Nanobody design against a Stentor F5/8 type C domain

A tryptophan on a beta strand offers its broad indole ring at the site considered here, among other aromatic residues, polar loops and a glutamate. It belongs to the target, an F5/8 type C domain-containing protein from Stentor coeruleus. The binder is a nanobody. All structures, and all verdicts on whether a swap strengthens, weakens or maintains binding, are computed rather than measured.

Target sequence: MYLPKKCLAIGNTCVNNYYYQVKSFDVKPWPPDRGKNITIDMGGVFHQSVTVADIGIGQSINNQSWKYSTVTVNQAFSNGESHTFSTAIPAGSDPGSYYIQYSLKGLSDIFIACWSFEYQLS

Starting nanobody: QVQLVESGGGLVRTGGSLRLSCAASGSTLRNMIVKWYRQAPGLQREWIATILANGVTKYASSVEGRFTGSRENEETVYLYLNNLEPEDTAVYYCEVVDIRNFKSYWGQGTQVTVSS

Backbone model:
């Protein structure tokens, strides 16, 4: 069986990820198209049993104030489990530099994982 | 709630250097984006630097090459101001953005005065 080639990681971790080790991070299409959606796929492995309550999505355009939204997950994961989180968001309709933070949040504000990436829209 | 304290401002001659600090009271800055701004009298507040939680830094063109942001420990973020000019005279503020919920917190500011 031929497995898909893993994409090189786009972006960087935001902080140390104690609960979930990111193994891949892909954004399609790349580069993003203005006014269209992008799909974020974050793959990784849990190192502790934990419930993911939400995906947090932070956005800043041109170093401006942050916008923040969440996607409900409410799913328990076991130590050693692999899982890919997939989320579609608008890429943005205005020209500029975009900074996106994609995070997993647990119950009681546990910060499970955090990854960030940047792109330009013209 | 996070309380921020800027420090390190003062009077310095042209060409001099200062080190500004932004520290959270009773908290760490581990999960915080730290942004620096300045405001000269009669002007709008100007963004000058961002230090991301992972240590990556970004600068406004007006200060790039002269100012350096650094995370040297988990309690404090520094901004090193080098080759200061009278035009750098301003109140300097830090803004801290919690990357877990994107709430923003501001310090009260620290005065930097650059004399000829």
């Amino acid at each position: 069986m031929y497995l898909p080639k893993k994409c090189l990681a786009i972006g960087n971790t935001c902080v140390n990820n104690y609960y979930y080790q990111v193994k891949s991070f892909d954004v399609k299409p790349w580069p993003p198209d203005r006014g269209k959606n992008i799909t974020i796929d974050m793959g990784g492995v849990f190192h502790q049993s934990v419930t993911v309550a939400d995906i947090g999505i932070g956005q800043s355009i041109n170093n401006q104030s942050w916008k923040y939204s969440t996607v409900t997950v409410n799913q328990a994961f076991s130590n050693g489990e692999s899982h890919t989180f997939s989320t579609a968001i608008p890429a943005g309709s205005d020209p500029g530099s975009y900074y996106i933070q994609y995070s997993l949040k647990g119950l009681s504000d546990i910060f499970i994982a955090c990854w960030s990436f940047e792109y330009q829209l013209s | 709630q996070v309380q921020l304290v800027e420090s390190g401002g003062g009077l310095v001659r042209t060409g001099g250097s200062l080190r500004l600090s932004c520290a959270a009271s009773g908290s760490t800055l581990r999960n915080m984006i730290v942004k620096w701004y300045r405001q000269a009298p009669g002007l709008q507040r100007e963004w000058i630097a961002t230090i991301l939680a992972n240590g990556v830094t970004k600068y406004a063109s007006s200060v790039e090459g002269r100012f350096t942001g650094s995370r040297e420990n988990e309690e404090t973020v520094y901004l090193y101001l080098n080759n200061l000019e009278p035009e750098d005279t301003a109140v300097y503020y830090c803004e801290v953005v919690d990357i877990r919920n994107f709430k923003s917190y501001w310090g009260q500011g620290t005065q930097v005065t650059v004399s000829s």

Numbering runs sequentially along each chain, not by an antibody scheme. At the start, binder Ile33, Val97 and Phe102 gather around target Trp66. In the binder's CDR2 loop, Leu52 meets target Tyr99, while in CDR3, Ile99 and Arg100 lie against target Phe111. Each step alters the reference, meaning the best design so far, and is compared with it.

Step 1. What does Lys58Trp/Phe102Asn do to the starting design?

Result: It ranks far lower, and the complex cannot be modelled reliably. In the reference, Lys58 forms a salt bridge with target Glu118, and Phe102 rests against target Gly58, Trp66, Tyr68 and Gln101. The swaps remove both the charge and that phenyl ring, so either loss could be responsible.

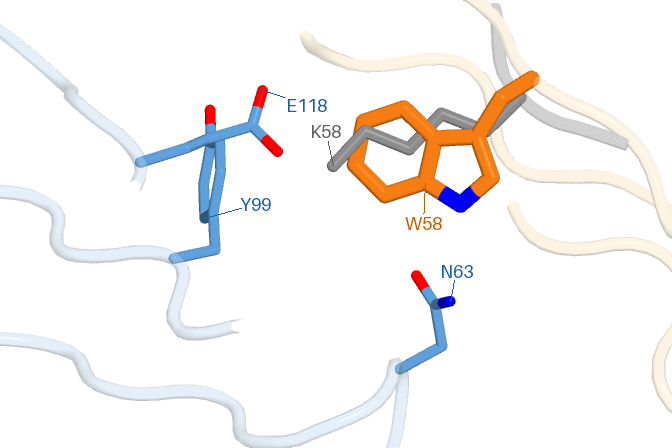
Lys58Trp overlaid on the earlier pose, with the old side chain gray, the new one orange and target Asn63, Tyr99 and Glu118 blue. The close-ups each come from a single predicted structure, whose polar contacts are dashed; the discussion ignores those that don't recur across predictions.

Step 2. How does the design fare with Leu52Phe/Phe102Trp?

Result: Predicted affinity falls sharply, with no dependable placement of the nanobody. Leu52 ordinarily touches target Tyr99, and Phe102 occupies the patch by target Trp66 and Tyr68. Both replacements are larger, so crowding is plausible, though there are no new contacts to confirm it.

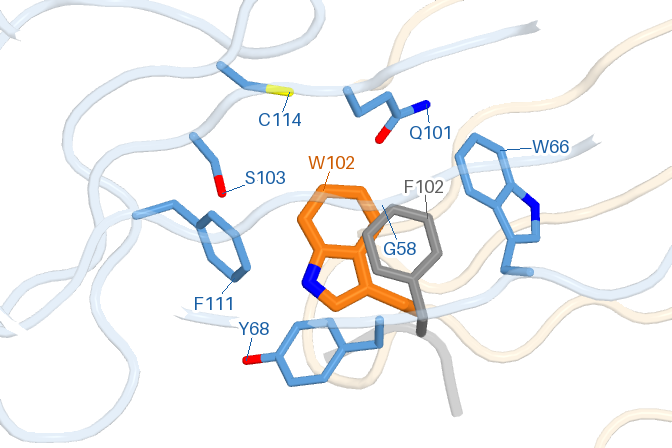
Phe102Trp among target residues including Gly58, Trp66, Tyr68 and Gln101.

Step 3. What comes of Ile33Leu in CDR1?

Result: The ranking is essentially unchanged, and Ile33 stays. Both isomers lean on target Trp66, suggesting that this contact tolerates either branching pattern. Binder Lys58 also picks up a contact with target Tyr99, to no evident benefit.

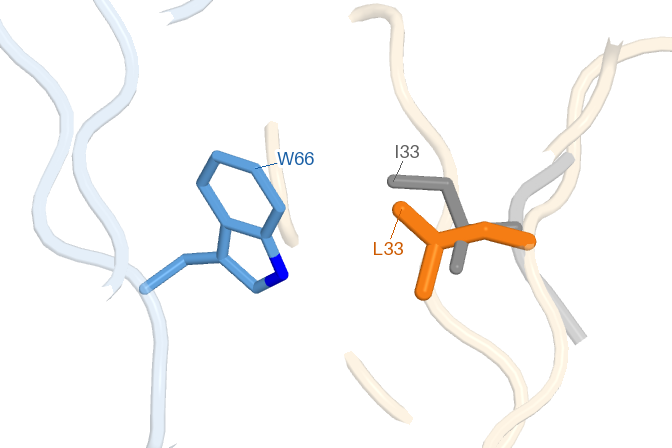
Ile33Leu beside target Trp66.

Step 4. What happens with Asn54Met/Val56Arg in CDR2?

Result: The modelled interface improves, and both swaps enter the reference. Asn54 made hydrogen bonds to the backbone of target Thr13 and Cys14. Met54 gives these up and lays its longer, flexible side chain along the target loop from Thr13 to Asn16, while binder Ile99 gains contact with target Cys14. Neither residue at position 56 engages the target steadily, which points toward methionine, although this step cannot separate the swaps.

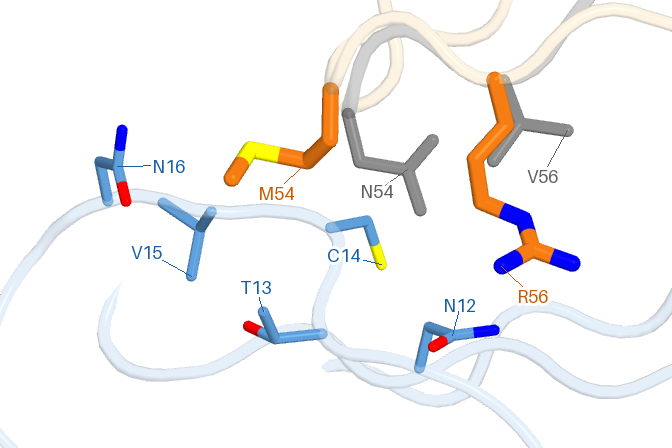
Asn54Met/Val56Arg with the target loop from Asn12 to Asn16.

Step 5. Where does Leu52Trp/Ala53Val rank?

Result: Lower than the reference. Trp52 keeps leucine's contact with target Tyr99 and adds a hydrogen bond to it, but binder Ile99 loses its contact with target Cys14. Position 53 only grazes that cysteine, as alanine or valine. The added bulk may shift the neighbouring loops enough to outweigh the new bond.

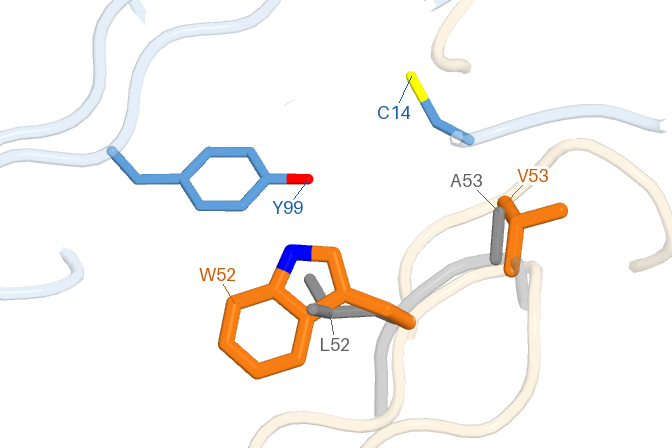
Leu52Trp/Ala53Val near target Cys14 and Tyr99.

Step 6. What is the effect of Val97Thr in CDR3?

Result: Predicted affinity holds about level, so the reference keeps valine. Threonine has nearly the same shape, with a hydroxyl replacing a methyl, and here it simply reproduces valine's contact with target Trp66.

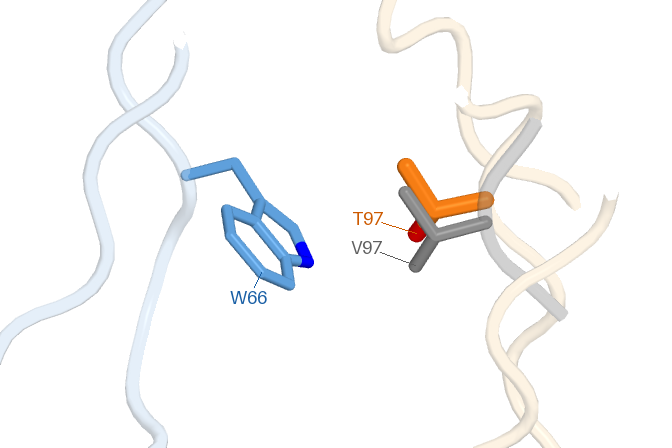
Val97Thr beside target Trp66.

Step 7. How does the interface respond to Leu52Ala/Arg56Thr?

Result: The modelled interface deteriorates badly. Ala52 no longer reaches target Tyr99, while position 56 has no lasting target contact before or after. Losing leucine's nonpolar surface against the ring is the likelier cause, though the loss of arginine may contribute.

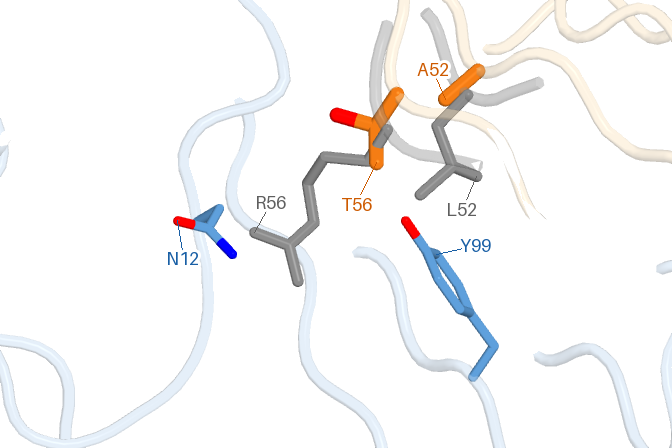
Leu52Ala/Arg56Thr with target Asn12 and Tyr99.

Step 8. What follows from Arg100Asn/Phe102Ser?

Result: The variant ranks far lower and yields no trustworthy pose. In the reference, Arg100 lies against target Phe111 and hydrogen bonds through its backbone to target Tyr68 and Lys105, while Phe102 covers the patch by target Trp66. Short polar side chains probably cannot cover this largely aromatic surface.

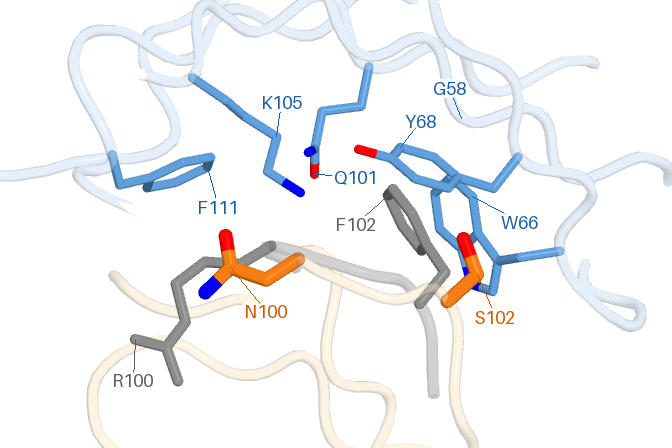
Arg100Asn/Phe102Ser overlaid on the earlier pose, with target residues including Trp66, Tyr68, Lys105 and Phe111.

Step 9. How does Thr50Val/Leu52Ile compare?

Result: Predicted affinity falls a long way. Position 50 still only brushes target Asn63, Ile52 still meets target Tyr99, and binder Met54 loses contact with target Val15. These modest differences do not explain so large a fall.

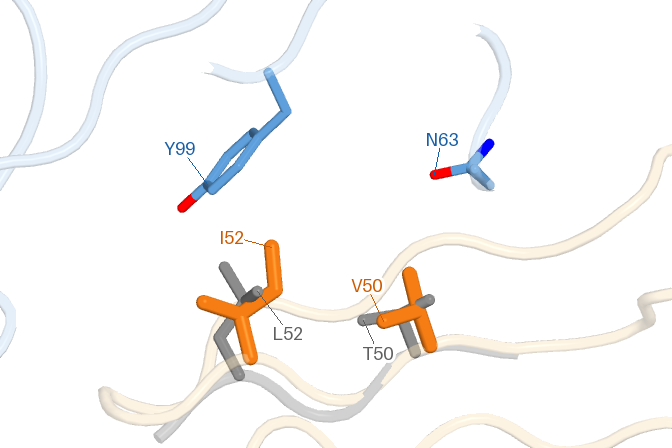
Thr50Val/Leu52Ile near target Asn63 and Tyr99.

Step 10. What does Leu52Trp do alone?

Result: It ranks lower. The indole contacts target Tyr99 as leucine did, this time without a hydrogen bond, and binder Ile99 again parts from target Cys14. Tryptophan is therefore enough to produce a setback like that of step 5, perhaps because it is too bulky here.

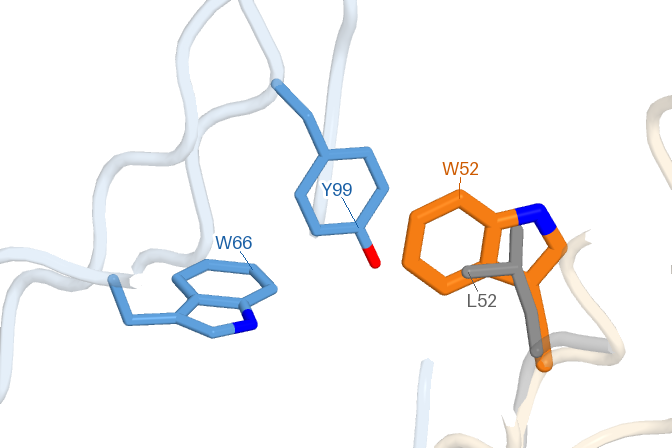
Leu52Trp with target Trp66 and Tyr99.

Step 11. What happens when Met54Asn restores the original residue?

Result: A steep fall in predicted affinity. Asn54 recovers its hydrogen bonds to the backbone of target Thr13 and Cys14, but its packing shrinks to Cys14 from the longer stretch that methionine covered. Since Arg56 remains, this isolates the value of Met54, and suggests that covering this loop matters more than bonding to a backbone that water could also satisfy.

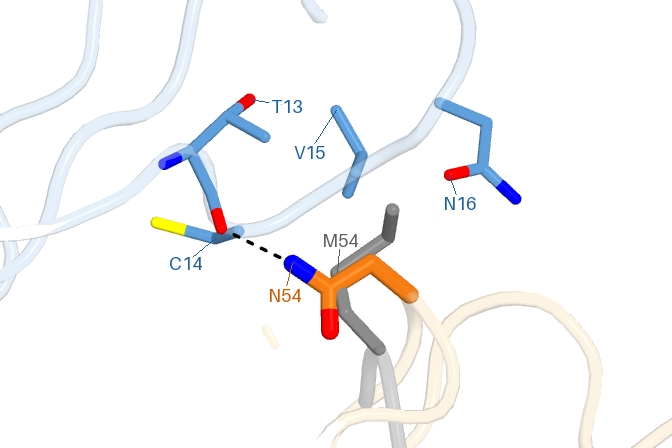
Met54Asn beside target Thr13, Cys14, Val15 and Asn16.

Step 12. How does the design fare with Lys35Arg/Ala53Val?

Result: It ranks higher and becomes the reference. Lys35 was hydrogen bonded to the backbone of target Asn63 and Gln64. Arg35 keeps those bonds, adds one to target Ser60 and settles against target Asn63 and Trp66, as suits a flat guanidinium group with several donors. Val53 remains at the fringe of target Cys14, so arginine is the likelier contributor, though it is not tested alone. Elsewhere, binder Tyr37 bonds to the target's Asn63 backbone, binder Ile33 and Lys58 gain packing with target Tyr99 and Glu118 respectively, and binder Ile99 leaves target Cys14.

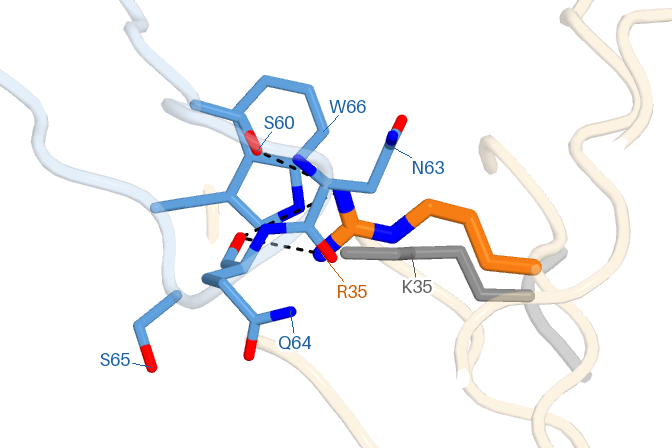
Lys35Arg with target Ser60 and Asn63 through Trp66.

Step 13. What does Val97Thr do in this reference?

Result: Predicted affinity rises, and Thr97 is carried forward. It retains valine's contact with target Trp66 and now also hydrogen bonds to it, while binder Ile33 loses touch with target Tyr99. The same swap was neutral in step 6. Arg35, which has since arrived against the same tryptophan, may help set the geometry for the bond. A swap's worth can depend on its neighbours.

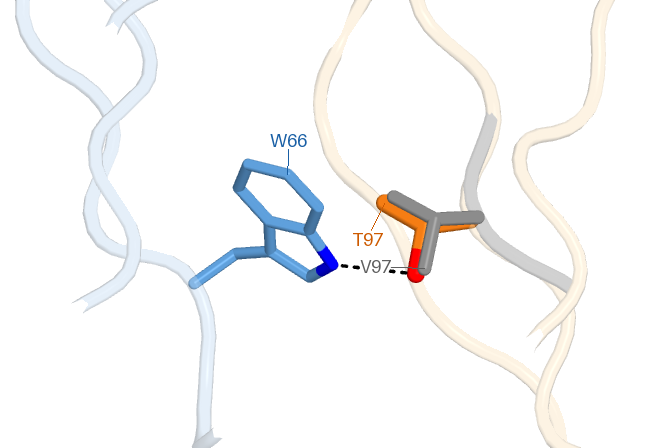
Val97Thr next to target Trp66.

Step 14. What comes of the reversions Arg35Lys/Met54Asn?

Result: The modelled interface deteriorates greatly. Lys35 keeps the hydrogen bonds to target Ser60, Asn63 and Gln64 but lacks arginine's packing. Met54, by now resting only on target Cys14, gives way to an asparagine with no stable contact. Binder Tyr37, Thr97 and Arg100 lose their bonds to target Asn63, Trp66 and Tyr68 respectively, suggesting a wider loosening that a new bond from binder Lys58 to target Asn63 does not offset.

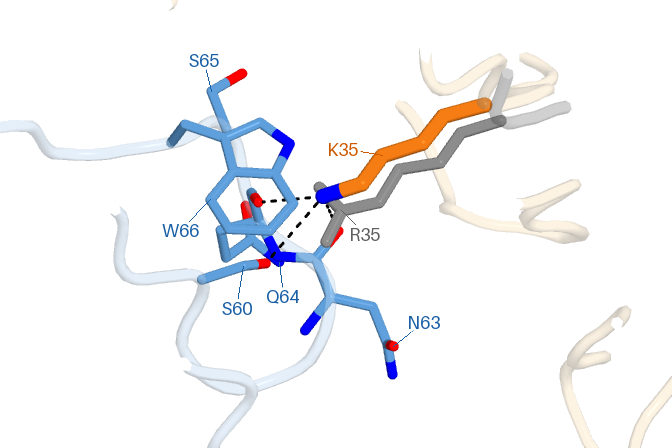
Arg35Lys with target Ser60 and Asn63 through Trp66.

Step 15. Where does Val53Arg/Phe102Ser rank?

Result: Far lower, with no credible docking arrangement. Val53 hardly reached target Cys14, whereas Phe102 was nestled among target Gly58, Trp66, Tyr68 and Gln101. As in steps 1 and 8, loss of the ring is the natural suspect, but the accompanying swap could also do harm.

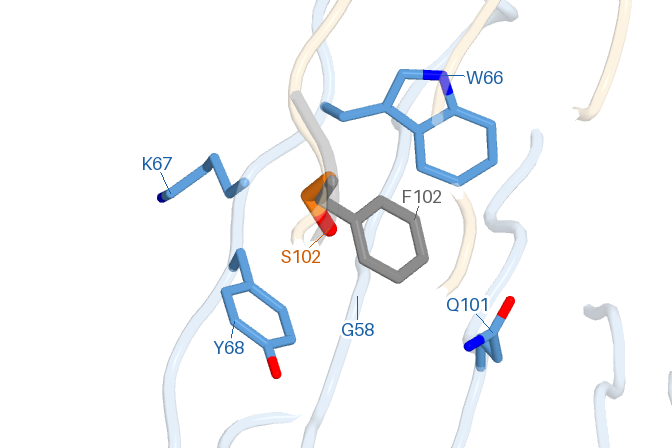
Phe102Ser overlaid on the earlier pose, with target Gly58, Trp66, Lys67, Tyr68 and Gln101.

Step 16. What is the effect of Arg35Lys/Phe102Trp?

Result: Predicted affinity falls heavily. Lys35 holds the backbone of target Asn63 and Gln64 but gives up arginine's packing and its bond to target Ser60. Trp102 touches the same residues as phenylalanine. Binder Lys58 gains a bond to target Asn63, while binder Arg100 loses its backbone bond to target Tyr68. That loss also accompanied lysine in step 14, so it cannot be pinned on the larger ring.

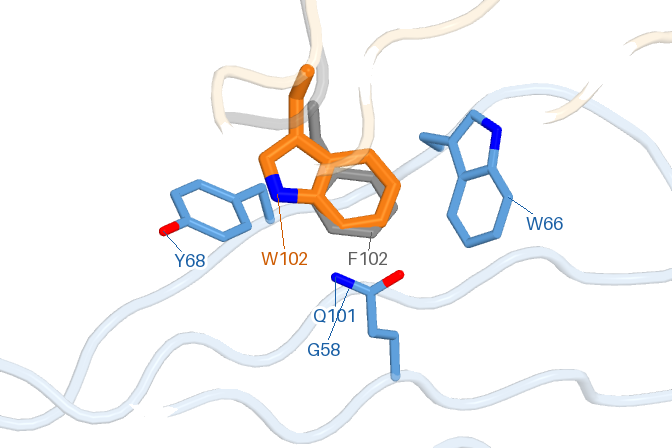
Phe102Trp among target Gly58, Trp66, Tyr68 and Gln101.

Step 17. How does Thr50Glu/Arg56Leu compare?

Result: It ranks much lower. Arg56, which had no steady partner when introduced, forms a salt bridge with target Glu118 in the current reference, and leucine makes no lasting contact in its place. Glu50, like threonine, only skims target Asn63. Removing a positive charge and adding a negative one probably suits this acidic part of the target poorly, even though binder Met54 regains contact with target Asn16.

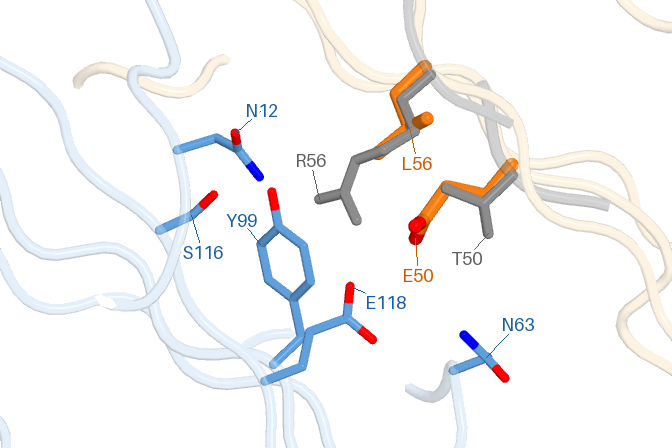
Thr50Glu/Arg56Leu with target residues including Asn63, Tyr99 and Glu118.

Step 18. What happens with Ile99Pro/Phe102Tyr?

Result: The modelled interface deteriorates severely. Pro99 still meets target Phe111, but isoleucine's backbone bond to target Gln101 disappears, consistent with proline's lack of an amide hydrogen. Tyr102 keeps the ring contacts and bonds to that glutamine itself, while binder Thr97 loses its bond to target Trp66. Binder Met54 gains contact with target Thr13 and Asn16, apparently too little to make up for the changes in CDR3.

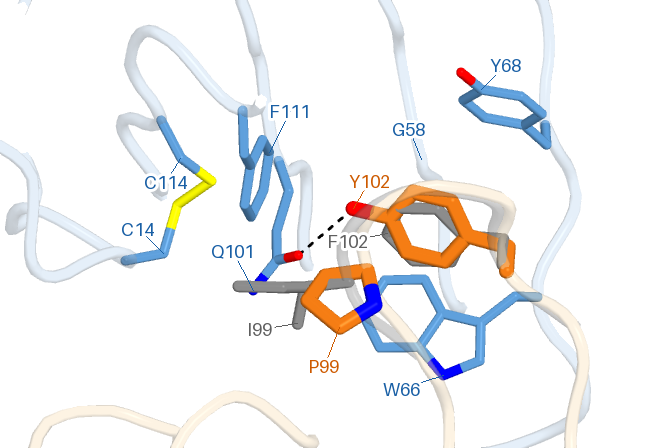
Ile99Pro/Phe102Tyr with target residues including Trp66, Tyr68, Gln101 and Phe111.

Step 19. What follows from Arg35Leu/Thr97Phe?

Result: A large fall in predicted affinity. Leu35 scarcely reaches target Asn63 and makes none of arginine's hydrogen bonds. Phe97 touches target Trp66 without threonine's bond. Binder Arg100 also loses its bond to target Tyr68, though binder Met54 gains contact with target Asn16. Hydrophobic side chains seem a poor substitute for the polar network around the tryptophan.

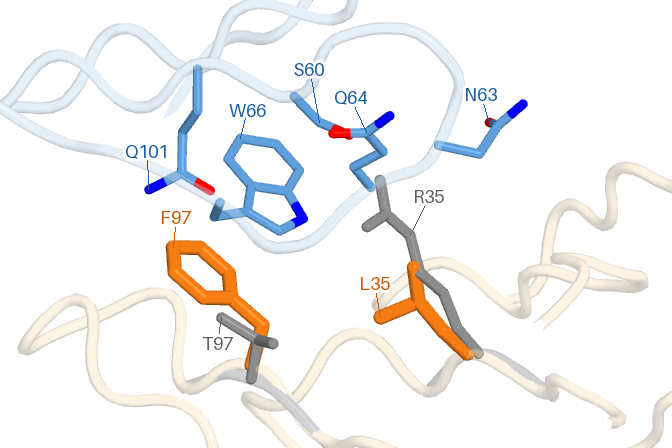
Arg35Leu/Thr97Phe with target Ser60, Asn63, Gln64, Trp66 and Gln101.

The best design overall is the reference from step 13, carrying Lys35Arg/Ala53Val/Asn54Met/Val56Arg/Val97Thr. It ranks far higher than the start, and its interface is predicted with confidence.

Final nanobody: QVQLVESGGGLVRTGGSLRLSCAASGSTLRNMIVRWYRQAPGLQREWIATILVMGRTKYASSVEGRFTGSRENEETVYLYLNNLEPEDTAVYYCEVTDIRNFKSYWGQGTQVTVSS

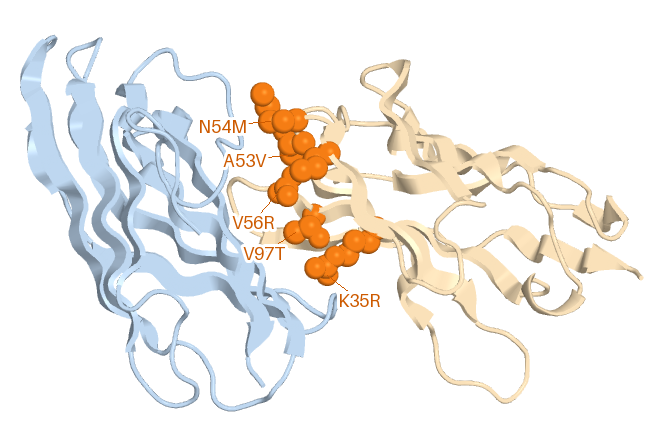
The whole final complex, with the target pale blue, the binder pale orange and side chains that differ from the start as orange spheres.

What does this target want from a binder? The predictions favor surrounding target Trp66 with both packing and hydrogen bonds. On the binder, that means isoleucine or leucine at 33, phenylalanine at 102, arginine at 35 reaching target Ser60 and the Asn63 and Gln64 backbone, and threonine at 97 alongside that arginine. Binder Tyr37 and Trp47 add framework contacts with target Asn63, while binder Ile99 and Arg100 cover target Phe111 and supply backbone hydrogen bonds. In CDR2, the predictions favor leucine at 52 against target Tyr99, methionine at 54 against target Cys14, and positive side chains at 56 and 58 facing target Glu118.

The clearest things to avoid are tryptophan at binder position 52 and asparagine at 54, each of which lowers predicted affinity by itself. On the less direct evidence of paired swaps, the predictions also disfavor other replacements of Leu52, proline at 99, a more negative CDR2, purely hydrophobic residues at 35 and 97, and exchanging Phe102 for either a small polar residue or a larger aromatic one.